# Side-chain replacements in a minibinder against a YkgJ family cysteine cluster protein

The target is a YkgJ family cysteine cluster protein: MIFDKNFSYAFDENACEKCGGKCCTGESGNIFASKEELEVLRKHLNLESKEFAEKYLRKVGFKMSFKEVECEDGFACIFFDTQKRNCSIYDFRPKQCRTFPFWEYFKTHQKELEKECIGICYLS

The starting minibinder is: GEEEMYEYMLEKFIYEMTAKGLMDEEEAREVFEFYYDEMVEIAGGNEEALEEEFEDFLDFIEFQFN

Folding the sequences together gives this model.
């Protein structure tokens, strides 16, 4: 069970075993990463910047999002391993993915959070 | 104003691109002029938002030319 003092709910990380990657699949969305996060990941993958961007990134305004692939569940992040049903770059996840489900947005959109995560436990 | 923000962003972009060896001044000016209207559109007329879009733009260009 993971807690964050700024949130009224906790996260049961053991629920992910049943989940099968809901946070990485479903409706199309954007996964943004900082320049620094992308550089660390690029070096880990041993790719040149142009190759990395062409293979894994798409432009959204002037931000770079991870690409998606179509799957039975709708869309999946390009780094989601559909066989193991987990993230292939888990240790290099950008902040957006590392802080899920503890996002400010979900403080006022809990119905949407419940769709994305089965491990939410309300406190009090 | 808007004119001052444009000149500031352009001068900073030219400096950073030439210092990093990514493009010469003429090329940098052309690239900036090509993308400037998009930055303004995304910012929606808010000067603080335009500064934020410019920082994103710098990161974007670095990935395109590295």
């Amino acid at each position: 069970m993971i807690f964050d003092k700024n949130f009224s709910y906790a996260f049961d990380e053991n629920a992910c075993e049943k989940c099968g990657g809901k946070c990485c699949t479903g409706e199309s969305g954007n996964i943004f990463a900082s320049k620094e996060e992308l550089e660390v990941l690029r070096k880990h993958l041993n790719l040149e910047s142009k190759e990395f961007a062409e293979k894994y990134l798409r432009k959204v305004g002037f931000k770079m999002s991870f690409k998606e692939v179509e799957c039975e569940d709708g869309f999946a992040c390009i780094f989601f391993d559909t066989q193991k049903r987990n993230c292939s770059i888990y240790d290099f996840r950008p902040k957006q993915c590392r802080t899920f489900p503890f996002w400010e947005y979900f403080k006022t959109h809990q119905k949407e959070l419940e769709k994305e995560c089965i491990g939410i436990c309300y406190l009090s | 104003g808007e004119e001052e923000m444009y000149e500031y962003m352009l001068e900073k972009f030219i400096y950073e691109m030439t210092a990093k060896g990514l493009m010469d001044e003429e090329e940098a000016r052309e690239v900036f002029e090509f993308y400037y209207d998009e930055m303004v559109e995304i910012a929606g007329g808010n000067e603080e938002a335009l500064e934020e879009e410019f920082e994103d733009f710098l990161d974007f260009i670095e990935f395109q030319f590295n």

All structures and binding outcomes described here are computational estimates, and none has been measured.

## Helix 3 and the neighbouring helices

The first candidate, E53→R/F63→E, underperforms the starting design in silico, so the start remains the template, the best design so far on which each candidate is built. Binder F63 originally rests against target L38 and F52, whereas binder E53 only grazes target F62. The candidate cannot be placed reliably on the target. A charge on a hydrophobic patch is a plausible cause, although the two replacements are not separated.

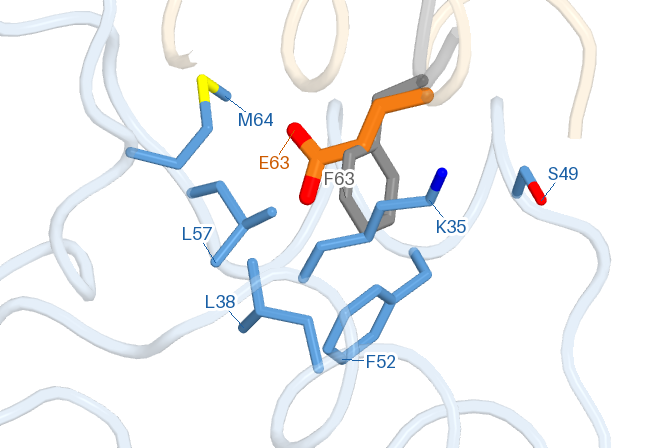
F63→E, overlaid on the template's pose, with the old side chain gray, the new one orange and target residues including L38 and F52 blue. In every panel, a dashed line is a polar contact in that particular model; the description keeps to bonds found in a majority of the models.

D59→W/N66→S is predicted to be neutral and is not retained. Binder D59 forms a salt bridge with target K35, which tryptophan exchanges for packing against target K35, L38 and M64, perhaps an even trade. Either residue at binder position 66 only brushes target S49.

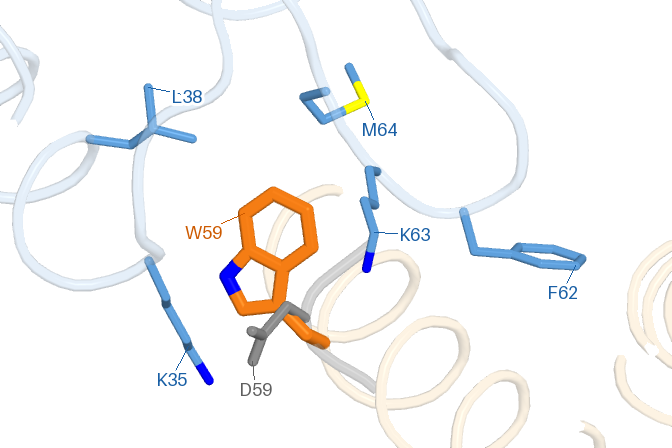
D59→W beside target K35, L38 and M64.

With E16→R, in helix 1, the computed outcome is about the same and the template stands. The glutamate has no stable partner, and the arginine comes near the like charge of target K35 without evident cost.

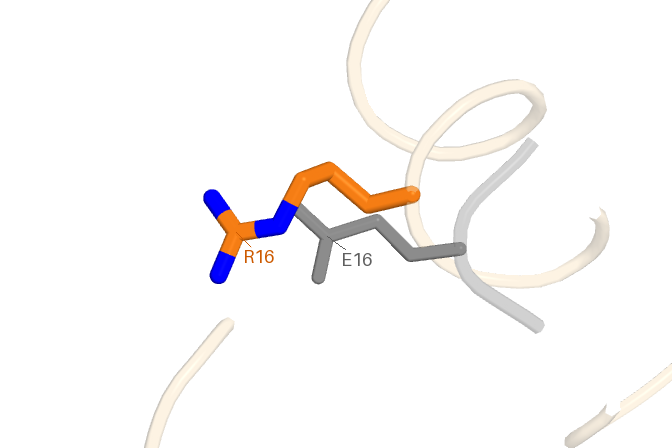
E16→R, with no target residue near enough to be drawn.

The pair E38→F/D56→M is predicted to be deleterious. In the template, binder E38 and D56 form salt bridges with target K59 and K63, respectively, and both lie against target F62. No dependable complex emerges for the candidate, possibly because neither lysine keeps its acidic partner.

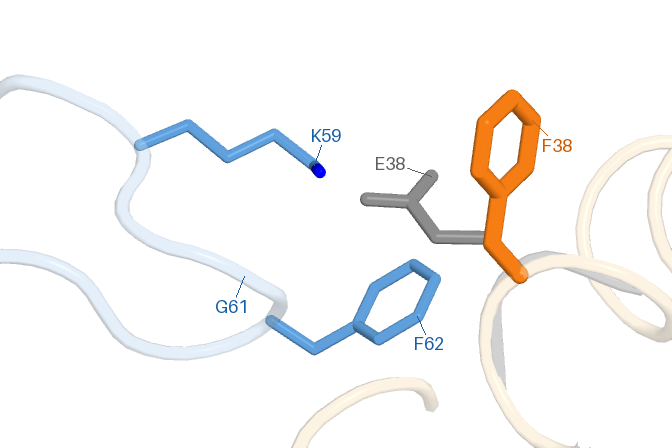
E38→F, overlaid on the template's pose, near target K59, G61 and F62.

E53→F/F63→A underperforms in silico, and its placement is uncertain. Alanine is too short to replace the ring that binder F63 lays against target L38 and F52. That loss seems a likelier cause than the change at the peripheral position 53, but neither is isolated.

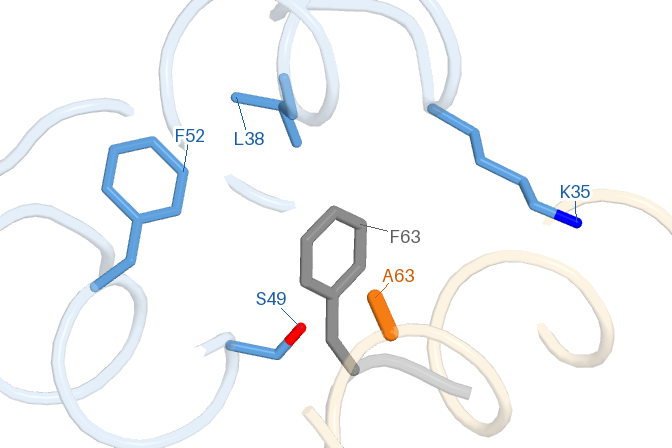
F63→A, superimposed on the template's pose, with target L38, S49 and F52.

## Helix 2 and the binder's C-terminus

I42→L/Q64→M outperforms the template by a wide margin in silico and takes its place. Binder L42 covers target G61 and F62, as isoleucine did, while binder M64 reaches target A53 where glutamine had no lasting contact. Two hydrogen bonds also appear, from the backbone of binder F63 to target S49 and from binder N66 to target E39. The end of helix 3 may be better seated, although neither replacement can be credited alone.

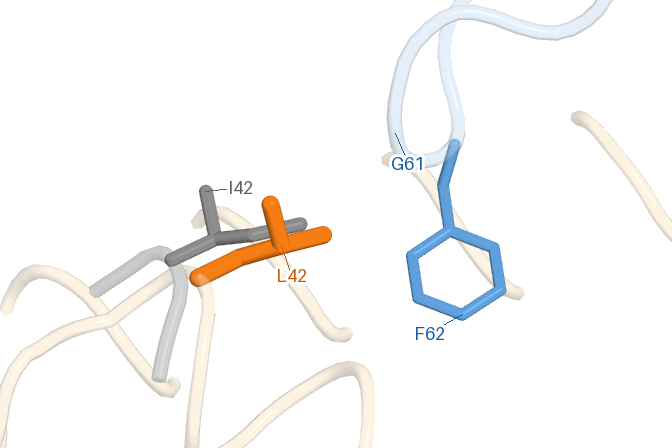
I42→L beside target G61 and F62.

Y36→W makes no appreciable difference to the prediction and is set aside. Neither aromatic side chain steadily engages the target from this position in helix 2.

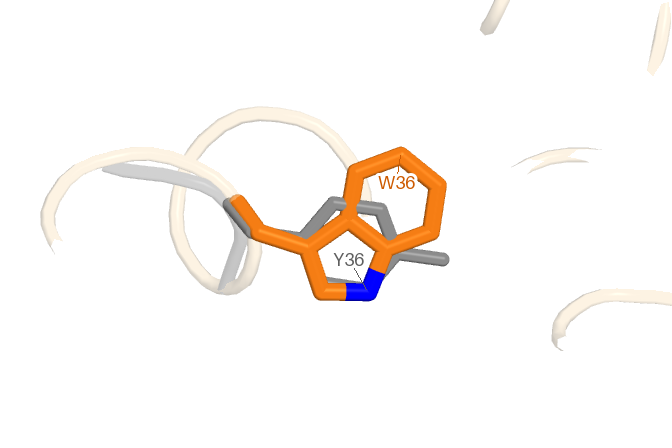
Y36→W, with no target residue within drawing distance.

N66→Q is predicted to be beneficial and joins L42 and M64 in the template. The binder's terminal residue keeps its hydrogen bond to target E39 and adds one to target S49, while binder F63 gains packing against target R42. The extra methylene probably lets the amide reach both polar partners.

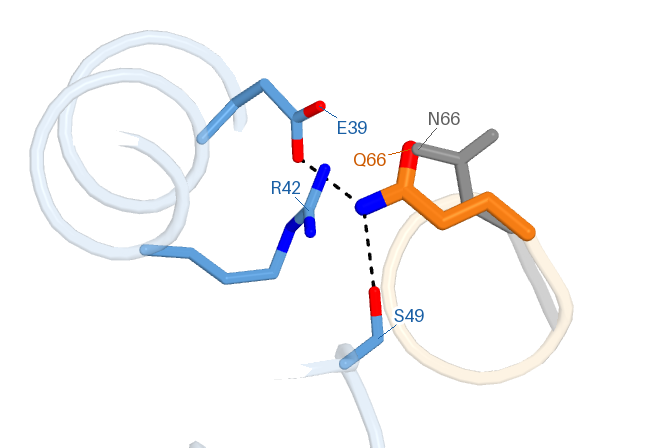
N66→Q among target E39, R42 and S49.

At the same position, Q66→D underperforms in silico, so glutamine stays. Aspartate preserves the hydrogen bond to target S49, but it cannot donate one to target E39 and instead brings a like charge close, which probably repels it. Binder F63 also exchanges its contact with target R42 for one with target L57.

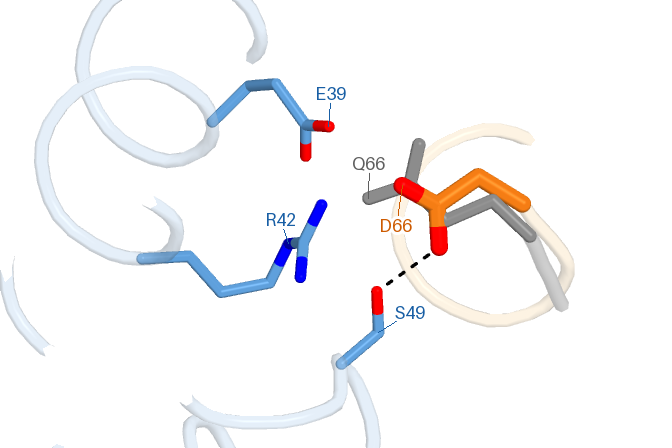
Q66→D among target E39, R42 and S49.

## The surfaces around target F52 and K59

The replacement F63→H is predicted to be strongly deleterious. In the template, the binder's phenyl ring nestles among target L38, R42, F52 and M64, and with histidine no reliable binding mode is found. This single replacement isolates position 63 and suggests that a smaller, more polar ring cannot satisfy the largely hydrophobic site.

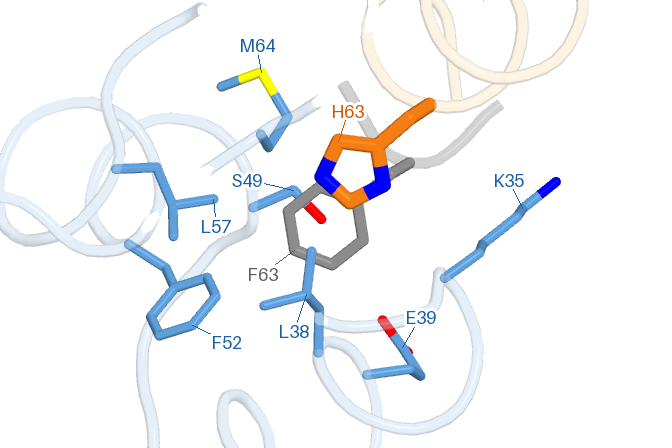
F63→H with surrounding target residues, including L38, F52 and M64.

Binder M64→N underperforms the template in silico. Methionine lies against target K50 and A53, whereas asparagine only skims target A53 and M64. Binder F63 also loses its packing against target R42 and its backbone hydrogen bond to target S49, so a longer nonpolar neighbour may help hold it in position.

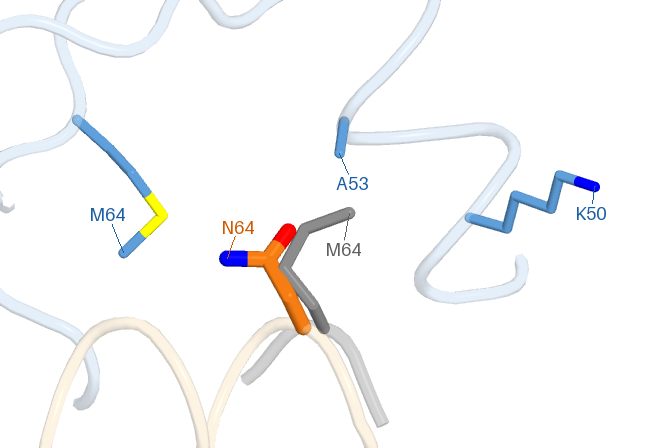
Binder M64→N near target K50, A53 and M64.

For E38→Q the prediction is neutral, and the template keeps glutamate. The salt bridge to target K59 becomes a hydrogen bond, and contact with target F62 persists. Binder D56 also regains its salt bridge to target K63, which the current template lacks. A formal charge at position 38 thus appears dispensable.

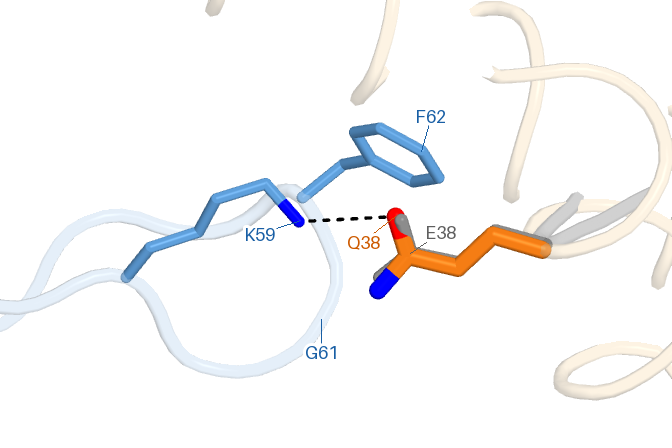
E38→Q beside target K59, G61 and F62.

Combining M39→V with F63→N gives a candidate that underperforms severely in silico. Binder M39 normally touches target F62, and binder F63 occupies the site around target L38 and F52, so both hydrophobic patches receive smaller side chains. No trustworthy arrangement is obtained, and the loss cannot be divided between them.

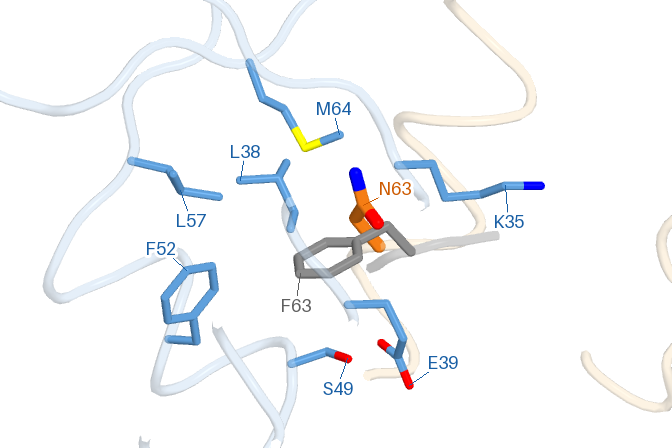
F63→N, overlaid on the template's pose, near target L38, F52 and M64.

## The target's F62 loop and the helix bearing A53

E53→Q performs on a par with the template in silico and is not carried forward. Both side chains make only glancing contact with target F62, consistent with a position at the rim of the interface.

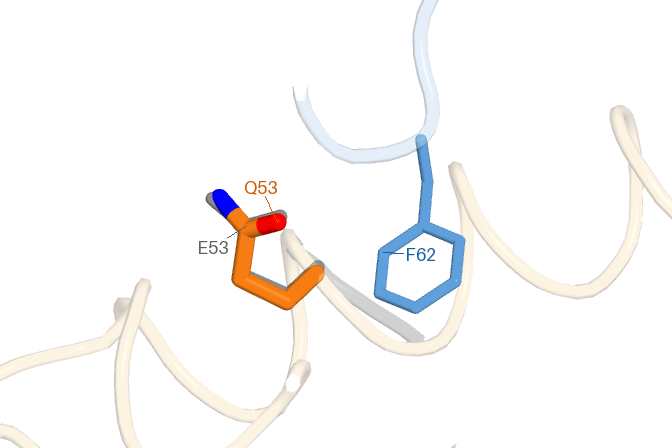
E53→Q near target F62.

E38→Y is predicted to be highly deleterious. Tyrosine still meets target F62 but no longer engages target K59, and the return of the salt bridge between binder D56 and target K63 does not compensate. Comparison with glutamine suggests that the polar link to target K59 matters, although the ring's bulk may also contribute.

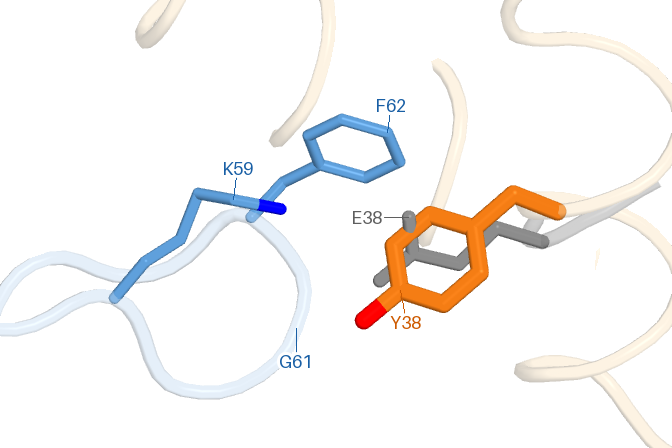
E38→Y beside target K59, G61 and F62.

The candidate L42→F/M64→P underperforms greatly in silico and has no well-defined position on the target. Phenylalanine may crowd target G61 and F62, where leucine fits. Proline, which lacks a backbone amide hydrogen, may distort helix 3 while giving up methionine's contacts with target K50 and A53. Either could account for the result.

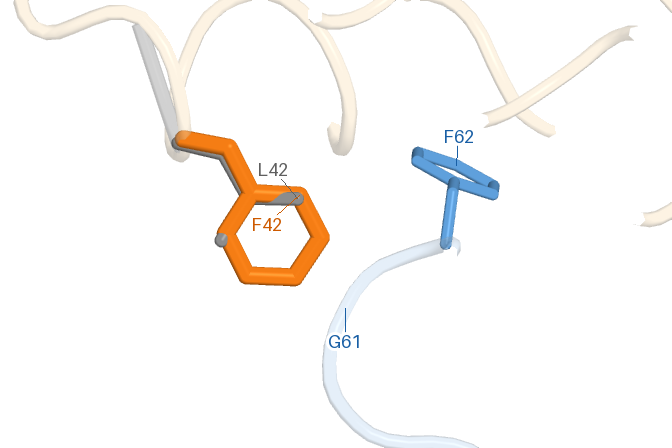
L42→F, superimposed on the template's pose, with target G61 and F62.

Binder M64→L is predicted to be neutral, leaving methionine in the template. Leucine touches target S49, K50 and A53 only lightly, where methionine packs against the latter two, and binder D56 again pairs with target K63. Set against asparagine, this suggests that nonpolar character or helix preference counts for more here than close packing.

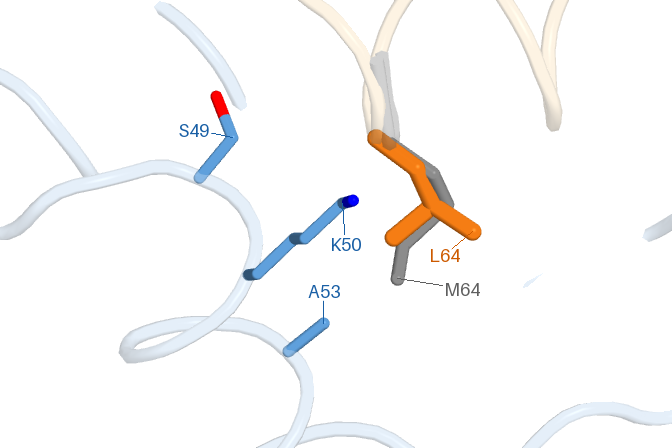
Binder M64→L near target S49, K50 and A53.

A strongly deleterious effect is predicted for Y35→L/F60→Y. Both original binder rings press against target F62, and binder F60 also contacts target K59 and M64. The candidate yields no convincing complex, which could reflect the missing ring at position 35, a poorly accommodated hydroxyl at position 60, or both.

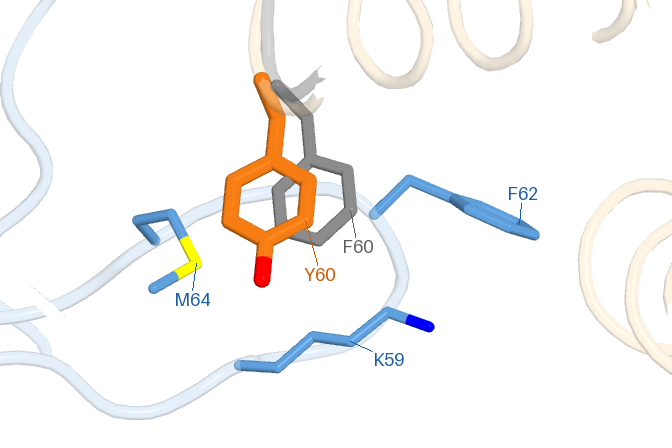
F60→Y among target K59, F62 and M64.

E38→S underperforms by a large margin in silico, leaving the binding mode unresolved. Serine is polar but probably too short to reproduce glutamate's contacts with target K59 and F62. Together with the glutamine and tyrosine candidates, it points to a need for a flexible hydrogen-bond acceptor of suitable length.

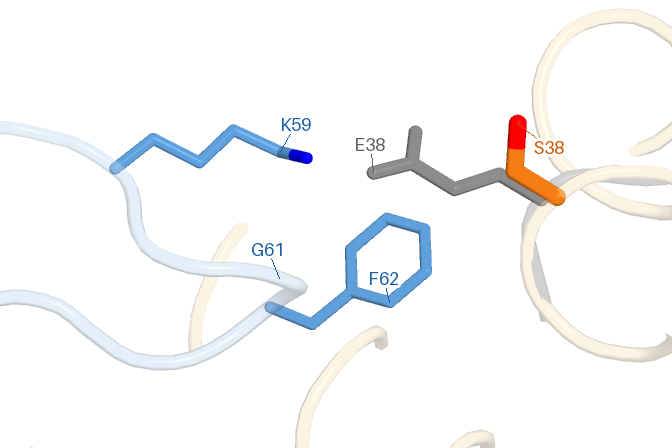
E38→S, overlaid on the template's pose, near target K59, G61 and F62.

## The interface as a whole

The best design carries I42→L/Q64→M/N66→Q and far outperforms the start in silico, with a modelled interface of moderate confidence. Its sequence is: GEEEMYEYMLEKFIYEMTAKGLMDEEEAREVFEFYYDEMVELAGGNEEALEEEFEDFLDFIEFMFQ

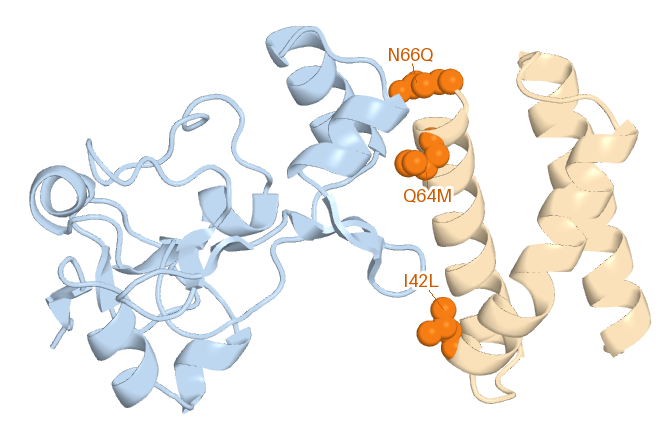
The final complex, with the target pale blue, the binder pale orange and the side chains that differ from the start as orange spheres.

The predictions favor a binder that covers two hydrophobic patches. At one, target F62 is surrounded by binder Y35, M39, L42, F57 and F60, although these positions are varied only in pairs or not at all. At the other, binder F63 fits among target L38, R42, F52 and M64, and every candidate lacking this phenylalanine underperforms. Methionine or leucine suits the adjacent binder position 64, facing target A53.

Around these patches, the predictions favor polar side chains with the reach to meet their partners: glutamate or glutamine at binder position 38 for target K59, and glutamine at position 66 for target E39 and S49. Binder D59 and E62 pair with target K35, though the former bridge appears exchangeable for packing. Binder positions 16, 36 and 53 tolerate the single replacements tried. The choices to avoid are a small or polar residue at 63, a short or aromatic one at 38, asparagine and probably proline at 64, and a negative charge at 66.